The chemical problem at this site is to cover aromatic and aliphatic side chains that lie among glutamates and exposed backbone groups. Burying the nonpolar parts is generally favorable, but polar groups that lose their water need new partners. The target is a transcription regulator AsnC/Lrp ligand binding domain-containing protein from unclassified Theionarchaea, and the binder is an antibody Fv.

Target sequence: MNYYFMLYAYILLTVRIGMLKQVLDQVKSMEEVVTAEAITGPYDMIVYVAVDGLTQLTDTLLHKIGKVDGITETLTLVAVEL

Starting Fv: VH: QVQLQESGPGLVKPSETLSLTCTVSGFIDRHLPYHWVRQAPGKGLEWLGVIGLKGKTNYNTPFTSRLTISVDTSKNQFSLKLSSVTAADTAVYYCARDEGNAIDHWGQGTLVTVSS VL: EIVLTQSPDFQSVTPKEKVTITCRASQSVDSRLHWYQQKPDQSPKLLIKHASTLQSGIPSRFSGSGSGTDFTLTINSLEAEDAATYYCQQILFIPLTFGQGTKLEIK

The predicted pose of the binder on its target:
């Protein structure tokens, strides 16, 4: 069965002191990343991603975002389809 | 609001290739899917195909051998080529954008007539 | 391929009355079913997405319900401008498919 499914999510990141620019540049280069911005508050960066379903979201989180040196915490918020 | 506009020849001869371009206002969001849909005169809507993330395409089954959808982000355009056309391919052709798994923005449509 | 069968094909309706259009899918499409309105010589316009969510800018007299295989579009008090052809569309499985359409006319 061939499914039609696009999934969108926000990923909030915390980043080690002094690494914000490096992390931002690396995250922006990822194909799944729609936008990424440095922010104020309890998190240092917000990343908006588009993926072809939950498997690709998990892969992006574990094998791309999770491999970036300098990221210390992630929180993933899956966009609700309304 | 994004706007989409189809362009291309309104008359195509049988056996030739129908070629259309959709121009997207602002920019093509490479992370959103873009669709082609057609409607023969007096008939219903028929989905042709989509181009989405990483340029991945999916085509409706009858068109897999004749249809090519492509994108040129530098020109804010995506295109349809349908080869070996017959009179059955006469239709209004729509380009459209999908957001949140719903096709919510449509071009105005362009009539393509296949006639010798 | 998922076949969507609409009922009725055609309906002539008096203004201010309630209109119900159904869409039945050949297998479950969960809630990935949308409704479009198309007036003569115009592009389709999205009315209801995901079975029951009213699209921004669409009058509240339009509503949608259902899940799985049986879906309903309701117009609670028909207005003259609602004369159009209505299509359901599933977007769970490739190829994406539309119902055959339901044409509404004003008596």
């Amino acid at each position: 069965m061939n499914y039609y499914f696009m999934l969108y999510a926000y990923i909030l990141l915390t980043v080690r002191i002094g690494m914000l620019k490096q992390v931002l540049d690396q995250v922006k280069s990822m194909e799944e990343v729609v936008t990424a911005e440095a922010i104020t508050g309890p998190y240092d960066m917000i990343v908006y991603v588009a993926v072809d379903g939950l498997t690709q979201l998990t892969d992006t989180l574990l094998h791309k975002i999770g491999k970036v040196d300098g990221i210390t915490e992630t929180l993933t918020l899956v966009a609700v389809e309304l | 609001q994004v706007q989409l506009q189809e362009s291309g020849p309104g008359l195509v001869k049988p056996s030739e290739t129908l070629s259309l371009t959709c121009t997207v206002s602002g920019f093509i969001d490479r992370h959103l899917p873009y669709h082609w849909v057609r409607q023969a005169p007096g008939k219903g809507l028929e989905w042709l195909g989509v181009i989405g993330l990483k340029g991945k395409t999916n085509y409706n089954t009858p068109f897999t051998s004749r249809l090519t959808i492509s994108v040129d982000t530098s020109k804010n355009q995506f295109s349809l080529k349908l080869s070996s056309v017959t009179a059955a391919d006469t239709a209004v052709y729509y380009c459209a954008r999908d957001e949140g798994n719903a096709i919510d923005h449509w071009g105005q449509g362009t009539l393509v007539t296949v006639s010798s | 391929e998922i076949v969507l069968t609409q009922s009725p094909d055609f309906q002539s309706v008096t203004p201010k009355e309630k209109v119900t259009i159904t869409c039945r899918a050949s297998q479950s499409v969960d809630s990935r079913l949308h409704w479009y309105q198309q007036k003569p010589d115009q592009s389709p316009k999205l009315l209801i997405k995901h079975a029951s969510t009213l699209q921004s800018g669409i009058p509240s007299r339009f509503s949608g319900s259902g899940s799985g295989t049986d879906f309903t579009l309701t117009i609670n008090s028909l207005e003259a401008e609602d004369a159009a052809t209505y299509y359901c569309q599933q977007i769970l499985f490739i190829p994406l498919t539309f119902g055959q359409g339901t044409k509404l006319e004003i008596k």

All structures and binding effects here are computed, not measured. Numbering runs sequentially along each chain. Antibody residues are marked heavy or light, and all others belong to the target. Each variant is made from, and compared with, the best design so far, called the parent sequence.

The sequence containing heavy P33Y, heavy D98S and light I94L is predicted to bind more loosely than the start. These replacements add an aromatic ring to CDR-H1, remove a charge from CDR-H3 and reshape a hydrophobic side chain in CDR-L3. Neither design can be placed reliably on the target, so contacts cannot explain the difference.

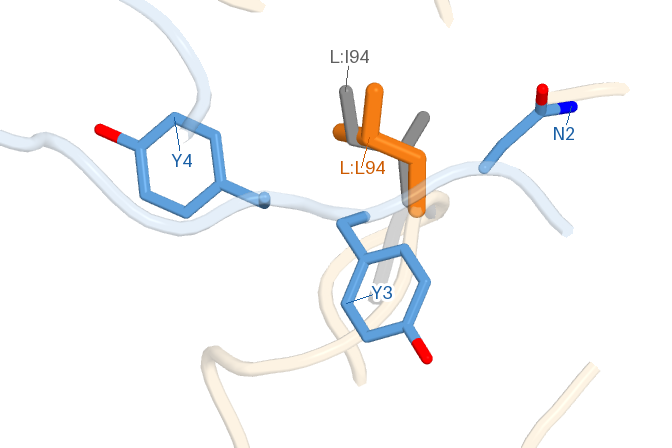
Light I94L near target N2, Y3 and Y4, with the old binder laid onto the new pose (old side chain gray, new one orange, target residues blue). Dashes in these pictures mark polar contacts in a single prediction; only those that persist from model to model count as bonds in the text.

With heavy D98S, heavy N101S and light R32F, affinity is expected to sink below that of the parent sequence. CDR-H3 gets smaller polar groups and CDR-L1 trades a positive charge for a ring, but there is still no dependable complex to interpret. The start remains the parent sequence.

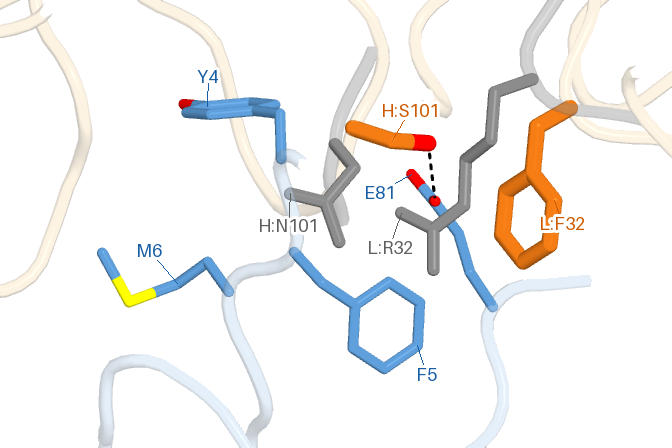
Heavy N101S and light R32F beside target Y4, F5, M6 and E81.

For heavy H31A, heavy N58L and heavy G100F, the computed change in binding is an increase, and a defined complex appears. In CDR-H3, heavy F100 lies against target Y8, Y48 and A79, while its backbone hydrogen-bonds to Y8. Heavy A31 in CDR-H1 meets target E32, and heavy L58 in CDR-H2 makes no lasting contact. Plausibly the phenyl ring covers a patch that glycine cannot, and alanine allows a close approach, though neither effect is isolated. This becomes the parent sequence.

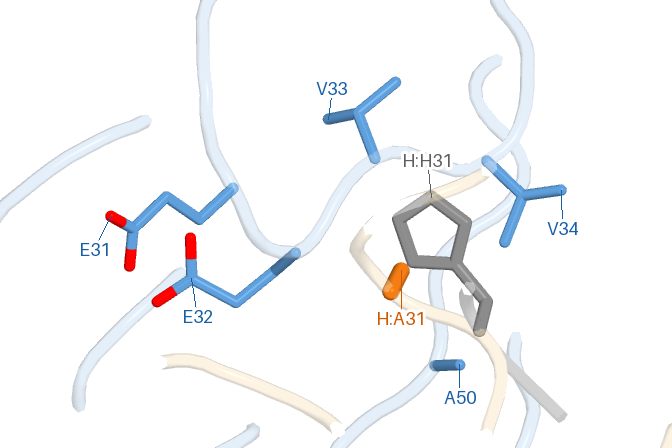
Heavy H31A with target E31, E32, V34 and A50.

The sequence containing heavy A31Y, heavy F100D and light F93S is predicted to bind far more loosely, and its position on the target becomes uncertain. Tyrosine may crowd target E32, aspartate brings charge to the largely nonpolar patch around target Y8, and serine removes the CDR-L3 ring that rests on target Y3. Any of these could account for the loss.

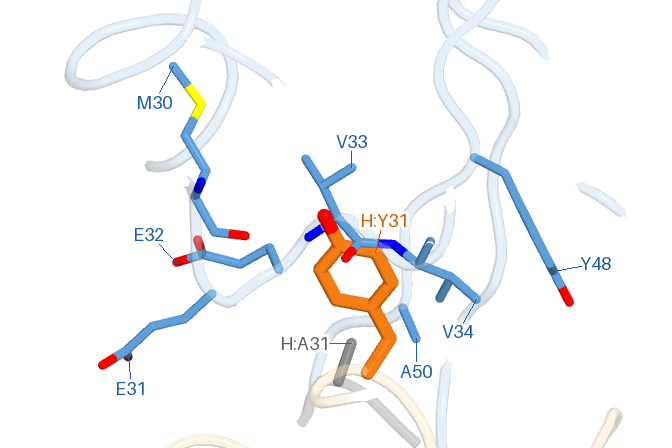
Heavy A31Y near target E31, E32 and V34, with the variant laid onto the earlier design's pose.

The modelled affinity of the heavy G52T and heavy L53H variant rises above that of the parent sequence. Both replacements sit in CDR-H2. Heavy L53 lies against target E31 and E32, whereas the histidine hydrogen-bonds to target Q56, which may suit these polar surroundings better. Heavy T52 only grazes target M6, where glycine has no persistent contact. Elsewhere, heavy A31 gains target V34 and heavy V50 gains target Y4, while heavy K56 loses its salt bridge to target D52. Both replacements are carried forward.

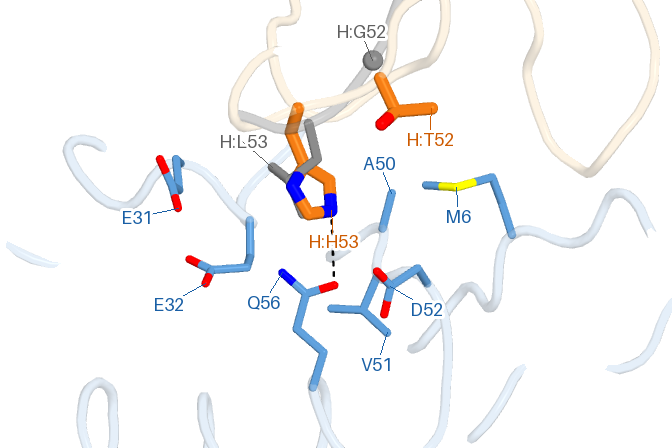
Heavy L53H and heavy G52T with target M6, E31, E32 and Q56.

For heavy A31H, light L92E and light I94V, the predicted change is a large decrease in binding, with no trustworthy complex. In the parent sequence, light L92 and light I94 both touch target Y3 and pair their backbones with target Y4 and N2, respectively. The replacements might disturb that pairing, or histidine may be too large for the spot heavy A31 occupies against target E32 and V34.

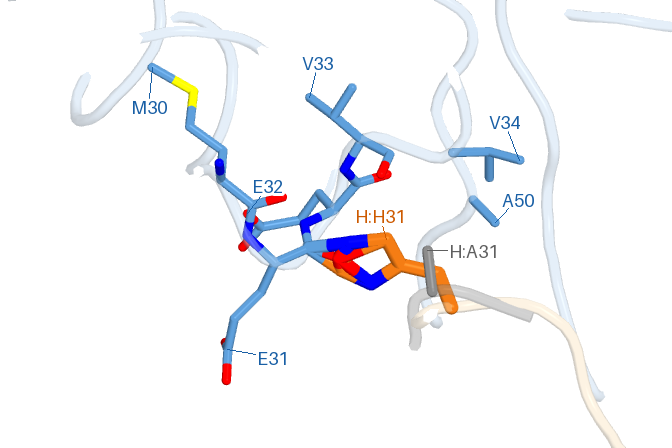
Heavy A31H beside target E31, E32, V33 and V34.

The sequence containing heavy L32I, light I91N and light F93Y is expected to bind much more loosely, although it still docks. Heavy I32 keeps target V34 but loses leucine's contact with Y8, and neighboring heavy A31 loses V34, perhaps because branching nearer the backbone shifts CDR-H1. Light N91 and light Y93 still meet target Y4 and Y3, respectively. Both are more polar than before, so the same contacts may cost more in desolvation.

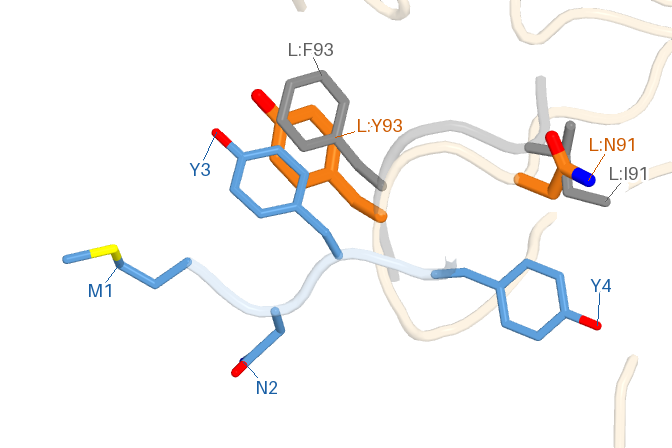
Light F93Y and light I91N with target M1, N2, Y3 and Y4.

With heavy A31L, heavy F100L and light I94Y, predicted affinity sinks far below that of the parent sequence, and no clear binding mode remains. All the new side chains offer hydrophobic surface, which suggests a problem of shape. Heavy 31 grows beside target E32 and V34, heavy 100 loses its flat ring against target Y8 and Y48, and light 94 gains bulk beside target Y3 and Y4.

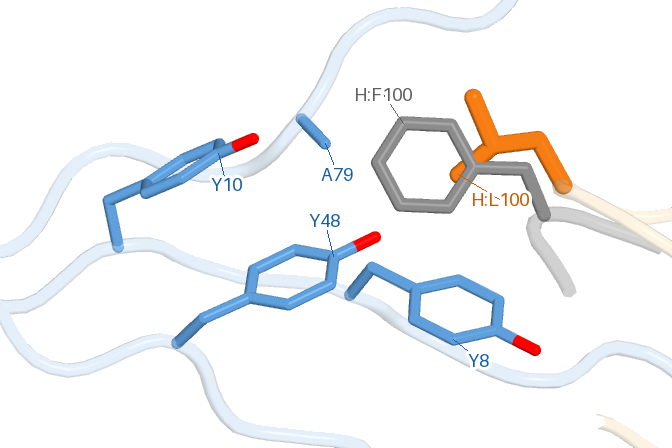
Heavy F100L among target Y8, Y10, Y48 and A79.

The computed effect of heavy A31L, heavy P33F and light T53D is a large decrease in binding, again without a reliable placement. Besides enlarging heavy 31, this removes a proline that rests on target M6 and may stiffen CDR-H1. In CDR-L2, light T53 hydrogen-bonds to the backbone of target L82. Aspartate lacks its hydroxyl and could be repelled by the target's acidic C-terminal end.

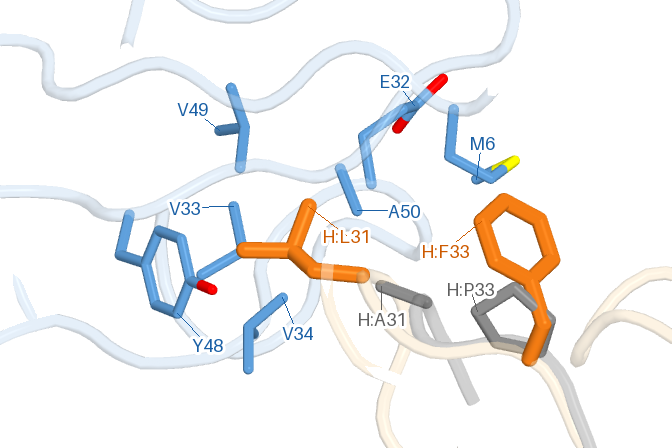
Heavy A31L and heavy P33F near target M6, E32 and V34, with the variant laid onto the earlier design's pose.

The sequence containing heavy K54Q, heavy N101K and light L96Y is predicted to bind far more loosely and does not dock convincingly. Heavy N101 in the parent sequence fits against target M6 and E81, hydrogen-bonding to the M6 backbone and to E81. Lysine complements glutamate in charge but probably cannot reproduce that compact geometry. The variant also removes a positive charge beside target E31 and enlarges light 96 against target Y4, so the cause is unresolved.

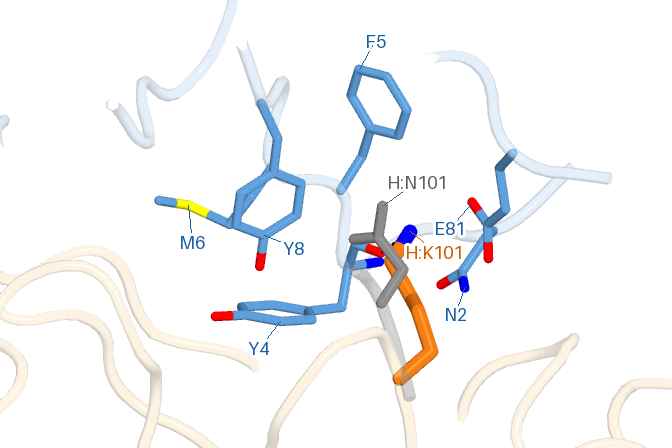
Heavy N101K with target Y4, M6, Y8 and E81.

The heavy F100Y and heavy N101D variant's modelled affinity falls far below that of the parent sequence, and the defined complex disappears. These CDR-H3 replacements nearly preserve shape. However, tyrosine adds a hydroxyl that needs a partner near target Y8, Y48 and A79, and aspartate exchanges an amide donor for a negative charge beside target E81. Either could be costly.

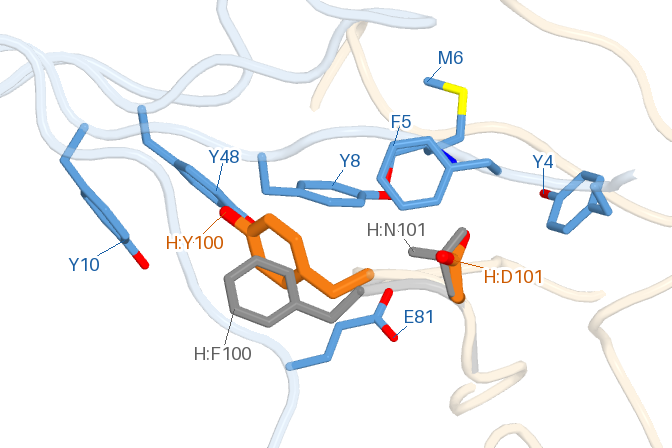
Heavy F100Y and heavy N101D near target M6, Y8, Y48 and E81, with the variant laid onto the earlier design's pose.

For heavy H53Q, light I91T and light L92E, the predicted change in binding is essentially none. Glutamine keeps the hydrogen bond to target Q56 and also reaches the backbone of A50. Light T91 still meets target Y4, and light E92 preserves both the Y3 contact and the backbone pairing with Y4. Heavy R30 gains a hydrogen bond to the target S29 backbone, while heavy V50 loses Y4. Added hydrogen bonds need not give a net gain, and the parent sequence stays.

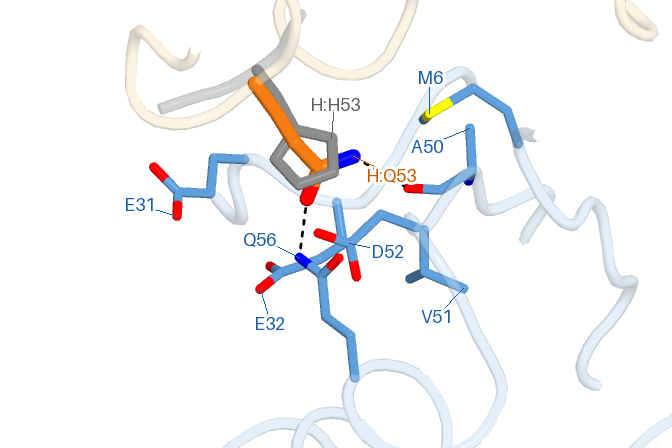
Heavy H53Q beside target A50, D52 and Q56.

The sequence containing heavy K54V, heavy K56D and heavy N101Y is expected to bind far more loosely, with no dependable structure for the complex. CDR-H2 becomes more negative where its lysines meet target E31 and brush D52, which may cause repulsion. Tyrosine at heavy 101 is also probably too large to keep asparagine's hydrogen bonds to target M6 and E81.

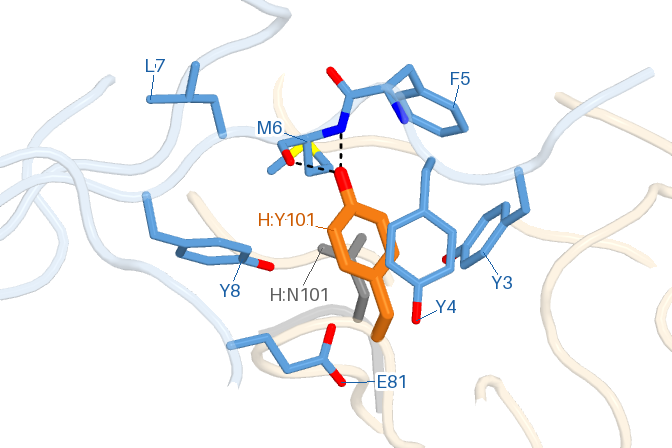
Heavy N101Y with target Y4, M6, Y8 and E81.

With heavy H35Y, heavy H53T and light I91T, computed affinity drops far below that of the parent sequence, and docking becomes uncertain. Heavy H35 both touches and hydrogen-bonds to target Y4, where tyrosine may not fit, and threonine at heavy 53 may be too short to reach target Q56. Light I91T has already appeared in a neutral variant, so the heavy replacements are the likelier causes.

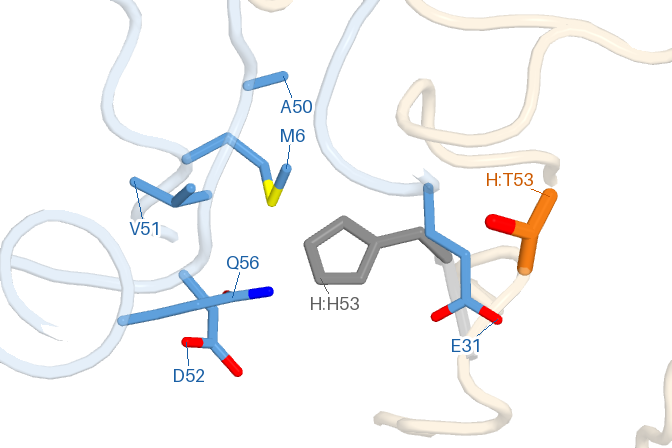
Heavy H53T near target E31, A50, D52 and Q56.

The predicted effect of heavy D29M, light I91T and light F93I is an increase in binding. Light I93 keeps target Y3 and adds M1, while light T91 retains only a glancing contact with Y4. Heavy 29 goes from brushing target V34 to having no stable contact, yet CDR-H1 seems to resettle. Heavy F27 takes up V34, and heavy A31 leaves it for A50 and a backbone pairing with E31. Heavy F100 loses target Y48, and heavy N101 stops packing against M6. Removing an acid near an acidic loop may help, but the credit cannot be divided. This is the new parent sequence.

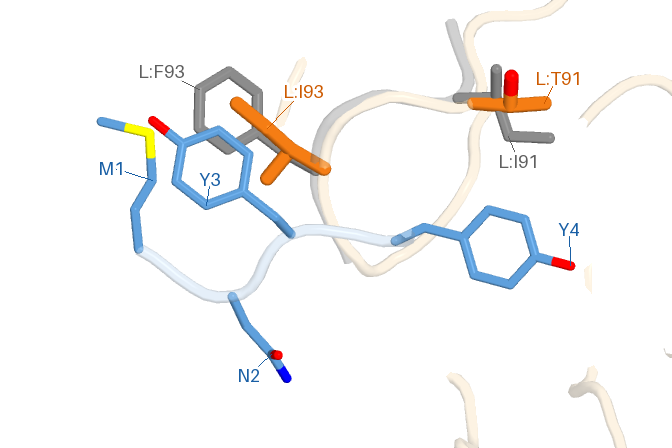
Light F93I and light I91T with target M1, N2, Y3 and Y4.

The sequence containing heavy L58Y, light I93F and light I94V is predicted to bind more tightly. Heavy L58 hardly reaches target Y4, whereas tyrosine settles against it. The restored light F93 keeps target M1 and Y3, and light V94 keeps N2 and Y4, including the backbone pairing with N2. Heavy H35 loses its hydrogen bond to Y4, and the salt bridge from heavy K56 to target D52, present again in the parent sequence, breaks. Better coverage of Y4 is a plausible explanation, though untested alone. All three replacements are kept.

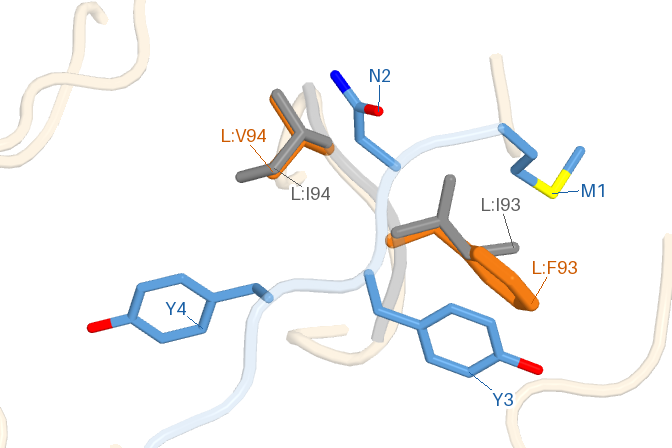
Light I94V and light I93F beside target M1, N2, Y3 and Y4.

The heavy F27W and heavy D98G variant's expected affinity sinks far below that of the parent sequence, leaving no reliable complex. Glycine removes a side chain that touches and hydrogen-bonds to target Y4, and it may loosen CDR-H3. Tryptophan may also overfill the place of heavy F27 against target V34. Neither replacement is kept.

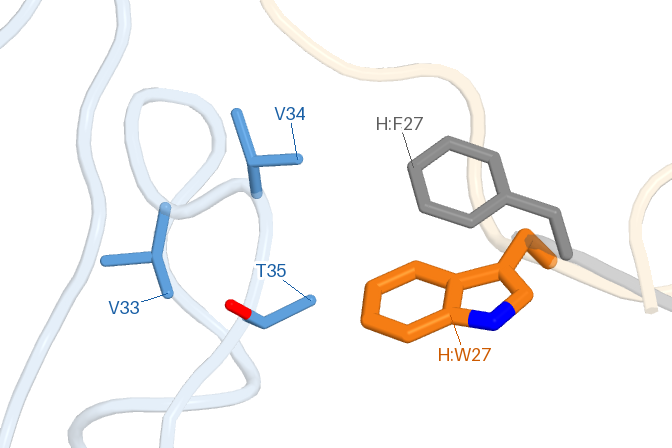
Heavy F27W with target V33, V34 and T35.

The best design overall therefore carries heavy D29M, H31A, G52T, L53H, N58Y and G100F, with light I91T and I94V. Its predicted binding is far better than that of the start, and its interface is modelled with confidence.

Final Fv: VH: QVQLQESGPGLVKPSETLSLTCTVSGFIMRALPYHWVRQAPGKGLEWLGVITHKGKTYYNTPFTSRLTISVDTSKNQFSLKLSSVTAADTAVYYCARDEFNAIDHWGQGTLVTVSS VL: EIVLTQSPDFQSVTPKEKVTITCRASQSVDSRLHWYQQKPDQSPKLLIKHASTLQSGIPSRFSGSGSGTDFTLTINSLEAEDAATYYCQQTLFVPLTFGQGTKLEIK

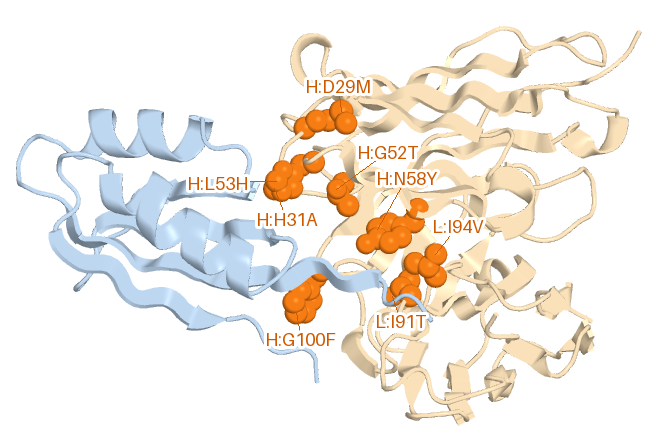
The whole final complex, with the target pale blue, the binder pale orange and side chains that differ from the start as orange spheres.

The predictions favor a binder that grips the target's N-terminal segment through both backbone and side chains. Light 92 and light 94 pair with the backbone of target Y4 and N2, and phenylalanine or isoleucine at light 93 covers M1 and Y3. Target Y4 is surrounded by heavy V50, heavy Y58, light V94 and light L96, with heavy D98 as a polar partner.

In CDR-H3, they favor phenylalanine at heavy 100 against target Y8 and A79, and a small neutral amide at heavy 101 linking the M6 backbone to E81, whose charge is met by light R32. CDR-H1 does best with alanine at heavy 31, leucine at heavy 32 and proline at heavy 33, with heavy F27 on target V34. At heavy 53, histidine or glutamine supplies a polar group that reaches target Q56.

Because the replacements come in groups, the things to avoid are inferences. The predictions disfavor variants with bulk at heavy 31, anything tried in place of heavy F100 or heavy N101, loss of heavy D98, or new negative charge facing the target's acidic residues.